The site addressed here on plastocyanin, a small copper-binding electron carrier, is the edge of a β-sheet and its neighboring loops. An exposed strand offers backbone hydrogen bonds but little enclosure, so a binder must compete with water while fitting its side chains to a shallow surface.

Target sequence: MIAGADDGVASVMRFIEPKVVIHVGESVSFVNNGMGEPHTVTFGAEPANPFPPLGDPTNYTGGQLNSGILPPGVTFTVTFNKAGVYDYICALHDYFGMVGKVVVKD

Starting minibinder, 87 residues: RRVYVFLFGGGGGNVVVDEDEDDEEVAEKFARYARRLSPEELENLLNTLIKEGFSKKLIRALAELVRRDPELAEKYREVFERFLEEQ

Structure prediction before any mutation:
């Protein structure tokens, strides 16, 4: 068995942390369904100011990406065009452990 | 292919939905979360599901699962009636 086998682990581990597995060229839509608090979806280095958008979500290959402030009911869609493992946070609520992971396979 | 990550307020966790999943599987995910939602939050979820193109079959399946718990059924009855009128 090869260390780091991820397909079966990702499926089994869904209930522990949100983990998304997609292929290159596919997208994840983040939907803020809360009624009160705004959120960000932030990949890569956390910006000093989380309020403005940063980066290009239509062609994400790594690096900094920030949705900016997502009000309730607003959707932020990211298209992943490079294989890799991309951790994201809510830059406003990272002390809650609001984190997730997108695994992009070839 | 598109995967949805529904972010619920107050750090209450995420629900991950693959657009290719069965309506019943998706309904079960949201049913487990439904106890944490107010009627208004549930209405917003249902509006979002319709806006994103999810089937009313999903909403019917969710209503059936919620109806198994009489307390939740009464709490959300008016919301589901509004979205599922057959008239």
């Amino acid at each position: 068995m090869i260390a780091g086998a991820d397909d079966g682990v990702a499926s089994v581990m869904r209930f522990i942390e949100p983990k998304v597995v997609i292929h290159v060229g596919e997208s994840v839509s983040f939907v803020n369904n809360g009624m009160g608090e705004p959120h960000t979806v932030t990949f890569g280095a956390e910006p000093a100011n989380p309020f403005p958008p940063l980066g290009d979500p239509t062609n994400y290959t790594g690096g900094q990406l920030n949705s900016g402030i997502l009000p309730p009911g607003v959707t932020f869609t990211v298209t992943f065009n490079k294989a890799g493992v991309y951790d994201y946070i809510c830059a406003l609520h990272d002390y809650f452990g609001m984190v997730g992971k997108v695994v992009v396979k070839d | 292919r598109r995967v949805y990550v529904f972010l619920f307020g107050g750090g209450g966790g995420n629900v991950v939905v693959d657009e290719d999943e069965d309506d019943e599987e998706v309904a079960e995910k949201f049913a487990r979360y439904a106890r944490r939602l107010s009627p208004e939050e549930l209405e917003n979820l249902l509006n979002t599901l319709i806006k994103e193109g999810f089937s009313k079959k999903l909403i019917r399946a969710l209503a059936e699962l919620v109806r198994r718990d009489p307390e939740l059924a009464e709490k959300y009855r008016e919301v589901f009636e509004r979205f599922l009128e057959e008239q």

All structures and outcomes below come from computational prediction, with no assay behind them. The binder's first strand pairs with the target strand running from Ser27 to Val31, and its second helix lies against the adjoining loops. Residues belong to the binder unless marked as the target's. Each step mutates the running best, initially the starting design.

## Step 1: Val3, Tyr4, Lys29

Val3, which touches target Val20 and Ile22, changes to Ile; Tyr4, against target Ser29, to Phe; and Lys29, with no steady contact, to Glu. The resulting binder is predicted to grip the target far less firmly than the running best. No reliable complex emerges, and the three effects cannot be separated.

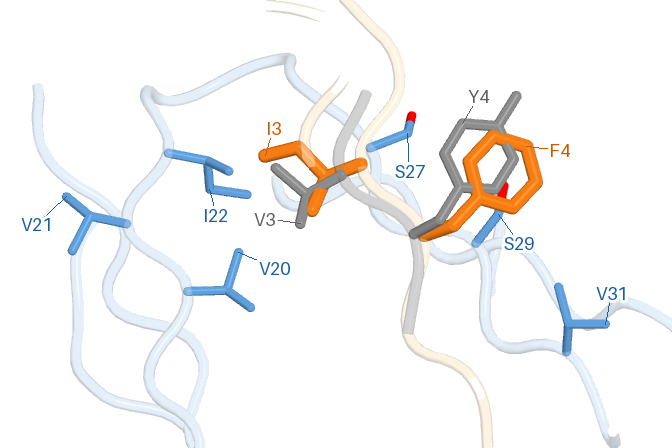
Val3 to Ile and Tyr4 to Phe near target Val20, Ile22 and Ser29, with old side chains gray, new ones orange and target residues blue. Only one of the repeated predictions is pictured each time, with dashes for its possible hydrogen bonds; the text counts only contacts that most of the models share.

## Step 2: Arg2, Phe6, Gly9

Arg2, against target Ser29, changes to Asp; Phe6, on target Val31, to Trp; and Gly9, grazing target Gly34 and His39, to Ala. Predicted binding deteriorates. Trp6 additionally reaches target Asn33, but Asp2 loses contact and Arg1 and Val3 stop pairing with target Ser27. Fraying at the strand's start may outweigh the contacts gained farther along.

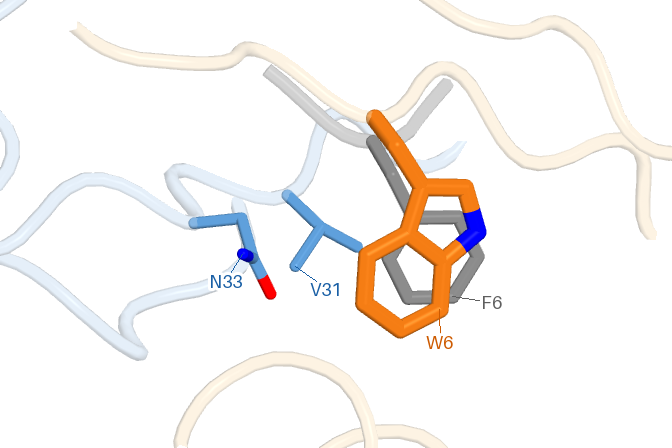
Phe6 to Trp beside target Val31 and Asn33.

## Step 3: Asn14

Asn14, a loop residue resting on target Pro18, changes to Gly. This likely leaves complex formation about unaffected. Gly14 only brushes the proline, which Val16 now contacts, so the asparagine seems dispensable. The starting design is retained.

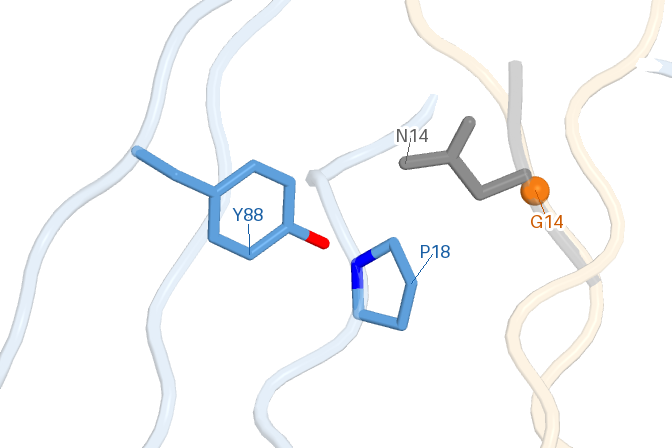
Asn14 to Gly near target Pro18 and Tyr88.

## Step 4: Phe6

Phe6, the strand residue lying on target Val31, changes to Leu. The modelled complex is then much less stable, with no dependable arrangement of the partners. Hydrophobicity alone appears insufficient: the broad ring may be needed to cover the valine or to support the binder's own fold.

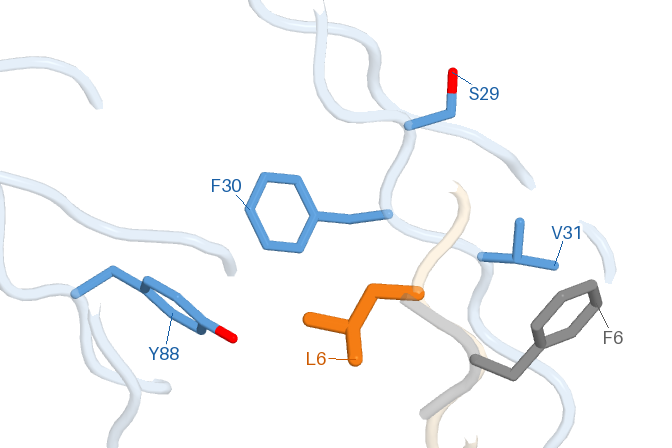
Phe6 to Leu, laid onto the earlier design's pose, near target Ser29, Phe30 and Val31.

## Step 5: Arg2, Val5

Arg2, against target Ser29, changes to Tyr, and Val5, which touches target Phe30 and pairs with target Ser29 and Val31, changes to Phe. The variant is expected to hold the target far more weakly and cannot be placed with confidence. A ring at position 5 may crowd the paired strands, although Tyr2 could also contribute.

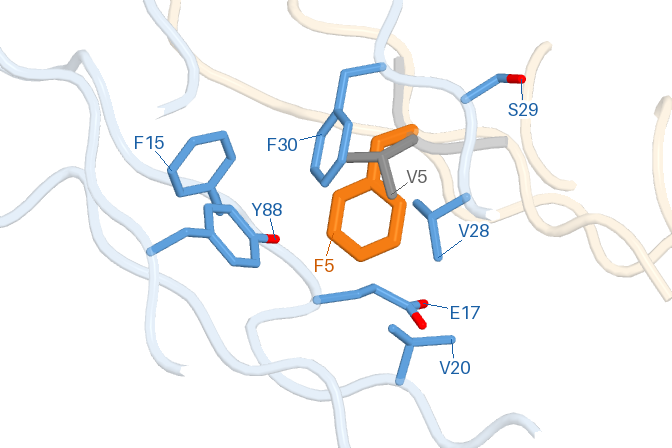
Val5 to Phe among target Val20, Val28 and Phe30.

## Step 6: Val5, Asn44, Lys57

Val5, on target Phe30, changes to Ile; Asn44, in the second helix and grazing target Asn33 and Met35, to Met; and Lys57, with no steady contact, to Arg. Computed binding improves, and this variant becomes the running best.

Ile5 keeps the backbone pairing and extends to target Val20 and Val28. Met44 lies across target Asn33, Met35, Pro72 and Gly73, while Arg57 stays clear of the interface. The two longer nonpolar side chains plausibly bury surface that their predecessors left open.

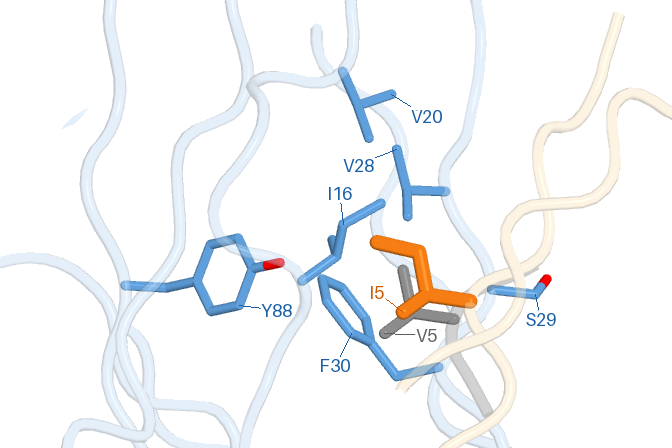
Val5 to Ile among target Val20, Val28 and Phe30.

## Step 7: Arg1, Val3, Phe8

Arg1, salt-bridged to target Glu26, changes to Glu; Val3, on target Val20 and Ile22, to Glu; and Phe8, on target Asn33, to Ala. The combination likely disfavors complex formation strongly, and no credible pose results. Charge repulsion, a carboxylate on a nonpolar patch and the loss of a ring are all possible causes.

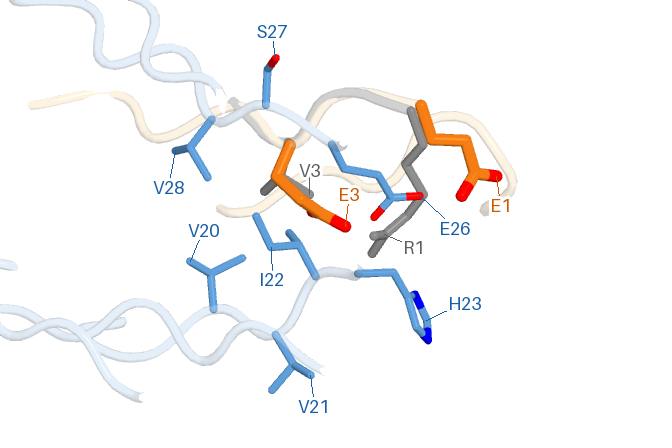
Val3 to Glu and Arg1 to Glu near target Val20, Ile22 and Glu26.

## Step 8: Leu7, Glu52

Leu7, touching target Phe15, Val31 and His39, changes to Val, and Glu52, grazing target Thr75, changes to Phe. Following these mutations, the predicted complex is far less stable. Val7 keeps only backbone hydrogen bonds. Phe52 settles on target Val31 and Thr75, while Thr48 loses that valine, so the ring may displace the helix. Neither mutation is tested alone.

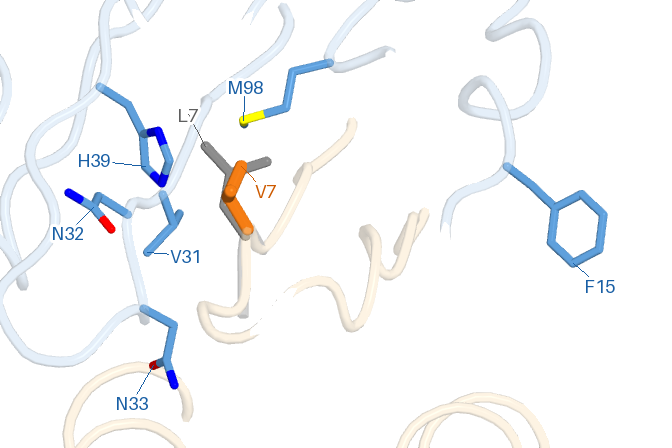
Leu7 to Val near target Phe15, Val31 and His39.

## Step 9: Leu7, Gly10, Met44

Leu7, on target Phe15, Val31 and His39, changes to Asn; Gly10, without steady contact, to Pro; and Met44, spanning the target loops at Asn33 and Pro72, to Arg. The modelled grip is about as firm as that of the running best, which stands. Asn7 retains only backbone pairing, Pro10 meets target Glu37, and Arg44 gives up target Met35 but hydrogen-bonds to the target Gly34 backbone. Gains and losses may cancel.

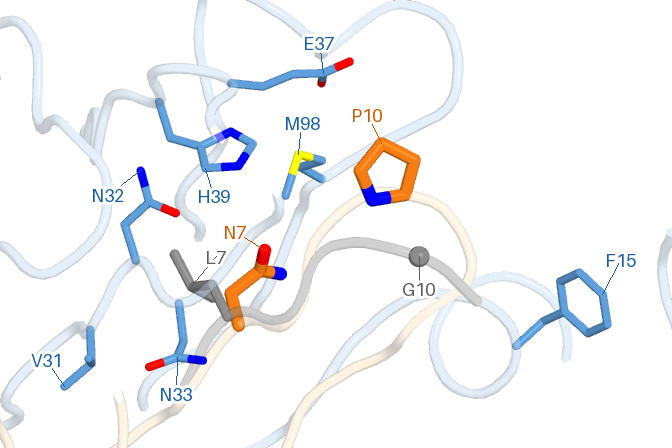
Leu7 to Asn and Gly10 to Pro near target Asn33, Glu37 and His39.

## Step 10: Arg2, Glu40, Glu41

Arg2, along target Ser27 and Ser29, changes to Gln; Glu40, grazing target Met35, to Asp; and Glu41, touching target Met35 and Asn33, to Leu. Predicted binding deteriorates sharply. With strand and helix both altered and no trustworthy structure to inspect, the cause remains unassigned.

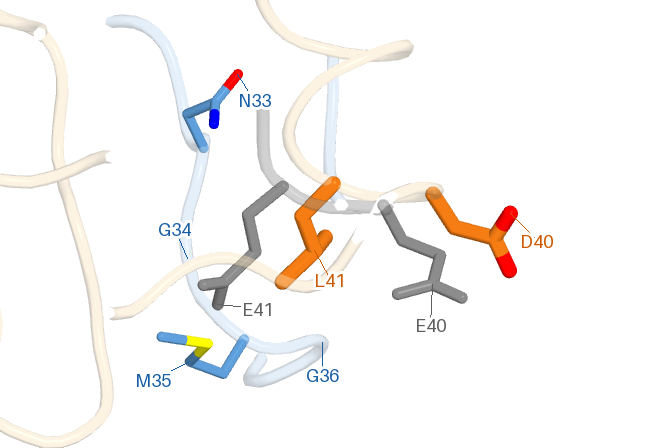
Glu41 to Leu and Glu40 to Asp near target Asn33 and Met35.

## Step 11: Ile5, Met44

Ile5, on target Val20, Val28 and Phe30, returns to Val, and Met44, across the target loops, returns to Asn. This likely disfavors complex formation. Val5 loses both target valines, and Asn44 scarcely reaches the surface. Because Arg57 remains, the gain in step 6 appears to come from positions 5 and 44, in unknown proportion.

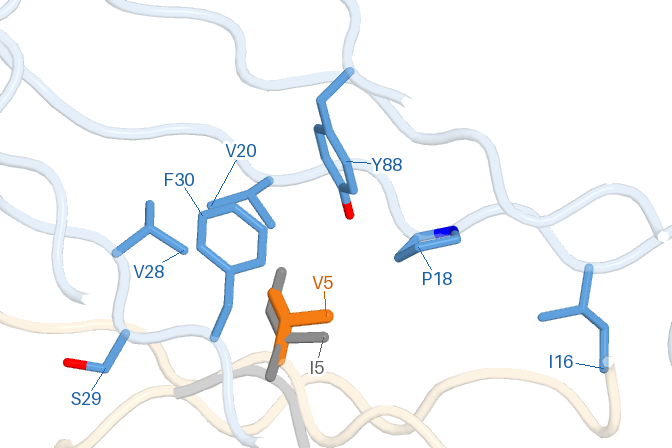
Ile5 to Val among target Val20, Val28 and Phe30.

## Step 12: Val3, Phe6, Glu41

Val3, on target Val20 and Ile22, changes to Leu; Phe6, on target Val31, to Glu; and Glu41, on target Met35, to Leu. The computed complex is much less stable and has no well-defined pose. Losing the ring at position 6 could suffice, given step 4, though the other mutations may add to the effect.

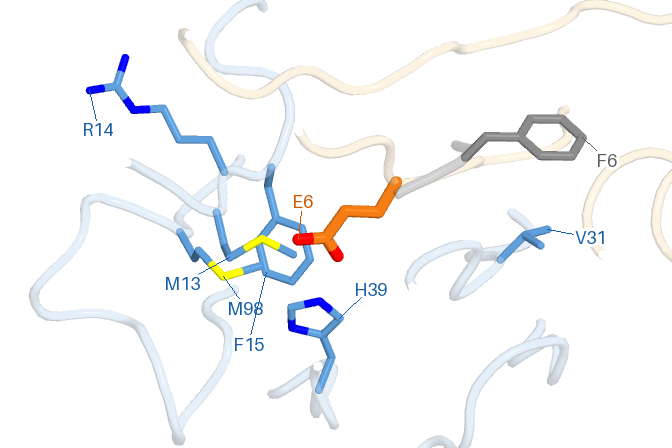
Phe6 to Glu, laid onto the earlier design's pose, with target Phe15, Val31 and His39.

## Step 13: Asn14

Asn14, which in the running best touches target Phe15 and Ile16, changes to Glu. This yields a binder expected to grip about as firmly, and the mutation is not kept. Glu14 contacts target Glu17 and hydrogen-bonds to target Tyr88. Together with step 3, this suggests a tolerant position whose contacts contribute little.

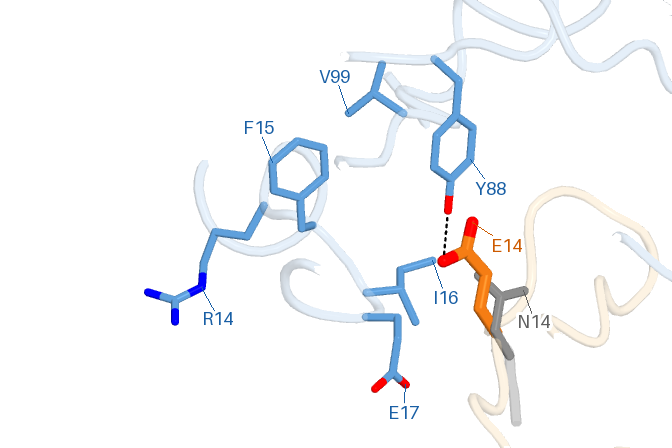
Asn14 to Glu near target Phe15, Ile16, Glu17 and Tyr88.

## Step 14: Gly12, Glu41, Leu45

Gly12, without steady contact, changes to Pro; Glu41, on target Met35, to Arg; and Leu45 to Ile. Both helix residues hydrogen-bond through their backbones to target Asn33. Modelled binding falls steeply. Both bonds disappear, although Arg41 still touches target Met35, and Pro12 only brushes target Ile16. The helix may sit less well against the asparagine, perhaps because β-branched isoleucine suits helices less than leucine does.

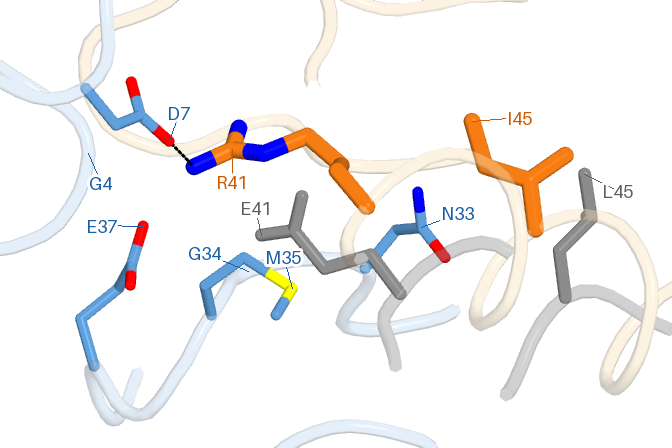
Glu41 to Arg and Leu45 to Ile near target Asn33 and Met35.

## Step 15: Ile5

Ile5, nestled against target Val20, Val28 and Phe30, changes to Tyr. The mutation likely disfavors complex formation by a wide margin. Tyr5 keeps the strand pairing but loses target Val28, while Leu7 and Thr48 leave target Val31 and Glu41 loses its bond to target Asn33. The ring seems too large, shifting distant parts of the interface.

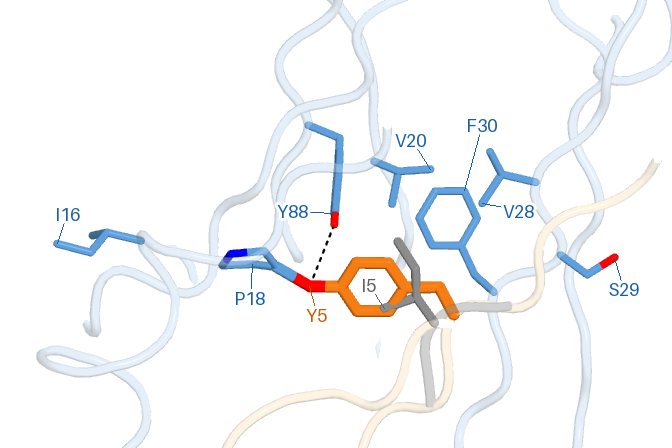
Ile5 to Tyr among target Val20, Val28 and Phe30.

## Step 16: Leu7

Leu7, against target Phe15, Val31 and His39, changes to Asn on its own. The predicted complex is more stable, and the variant becomes the running best. Asn7 keeps the backbone bonds to target Val31, Asn33 and Gly34 but sheds the leucine's packing, so the contacts do not explain the gain. A small amide may suit this partly polar spot. In step 9, Pro10 and Arg44 together apparently masked the benefit.

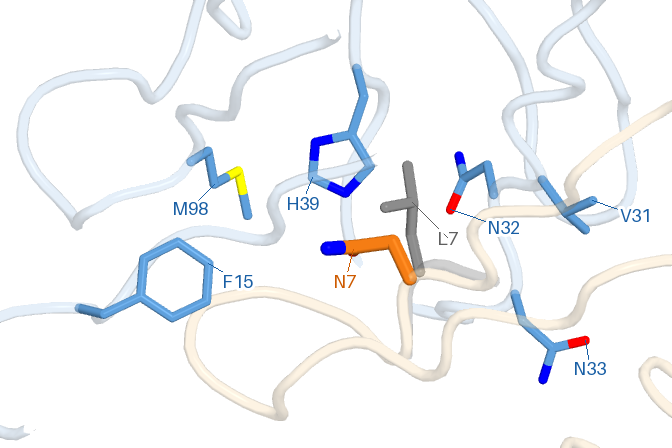
Leu7 to Asn near target Phe15, Asn33 and His39.

## Step 17: Arg1, Val16, Met44

Arg1, salt-bridged to target Glu26, changes to His; Val16, on target Val20, to Thr; and Met44, across the target loops, to Gln. The computed grip is far weaker than that of the running best. His1 still hydrogen-bonds to target Glu26 but loses the salt bridge, and Thr16 scarcely meets the valine. Gln44 bonds to the backbone of target Asn33 and Gly34, which apparently cannot offset the lost charge pairing and nonpolar contact.

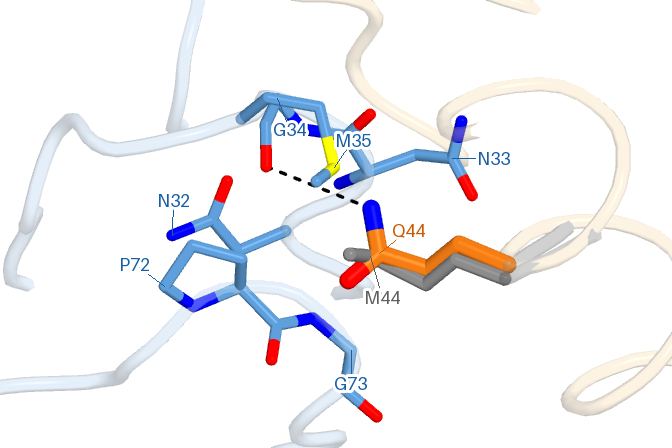
Met44 to Gln near target Asn33, Gly34, Pro72 and Gly73.

## Step 18: Gly13, Glu41

Gly13, a loop residue without steady contact, changes to Pro, and Glu41, touching target Met35 and Asn33, changes to Gln. Predicted binding improves, and both mutations are kept. Gln41 preserves the earlier contacts and adds a hydrogen bond to the target Asn33 backbone, plausibly because an amide can donate one where a carboxylate cannot. Asn7 also gains target Met98, while Met44 leaves target Met35. Pro13 makes no steady contact but may stiffen its loop, so the credit cannot be divided.

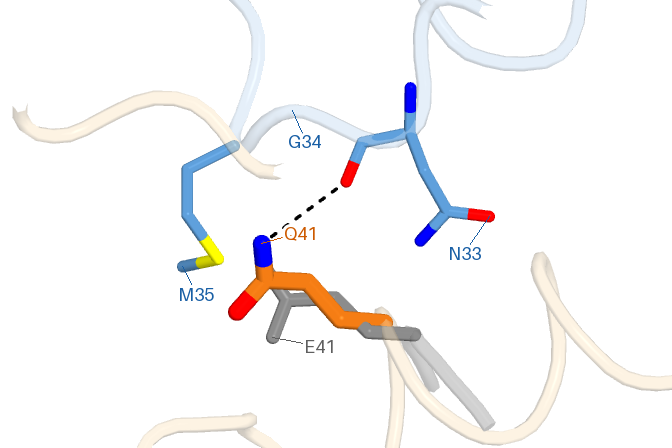
Glu41 to Gln beside target Asn33, Gly34 and Met35.

## What the target wants

The best design overall comes from step 18 and carries Ile5, Asn7, Pro13, Gln41, Met44 and Arg57. Its interface is modelled with confidence, and its predicted binding is far better than that of the starting design.

Final sequence: RRVYIFNFGGGGPNVVVDEDEDDEEVAEKFARYARRLSPEQLEMLLNTLIKEGFSKRLIRALAELVRRDPELAEKYREVFERFLEEQ

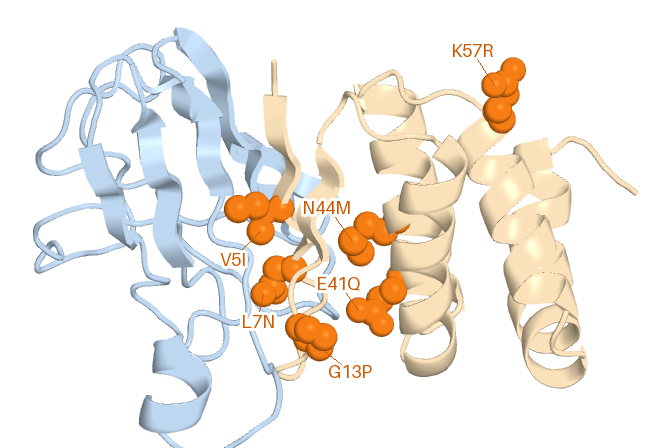
The final complex, with the target pale blue, the binder pale orange and side chains that differ from the start as orange spheres.

The predictions favor an unbroken pairing of binder residues 1 to 7 with the target strand from Ser27 to Asn33. Position 5 does best with a medium-sized aliphatic side chain, Ile, against target Val20, Val28 and Phe30, and position 6 with Phe over target Val31. Position 7 prefers Asn, which in the final model hydrogen-bonds to target His39 and the target Gly97 backbone. Arg1 opposite target Glu26, and Val3 and Val16 on target Val20, appear worth keeping, although they are only mutated in combinations.

Along the helix, the predictions favor an amide at position 41, a long nonpolar side chain at 44 reaching target Pro72 and Gly73, and Leu45 beside target Asn33. Position 14 tolerates variation. They argue against an aromatic ring at position 5, a nonaromatic residue at 6, and changes that loosen the start of the strand or pull the helix from target Asn33 and Val31, even when new contacts appear elsewhere.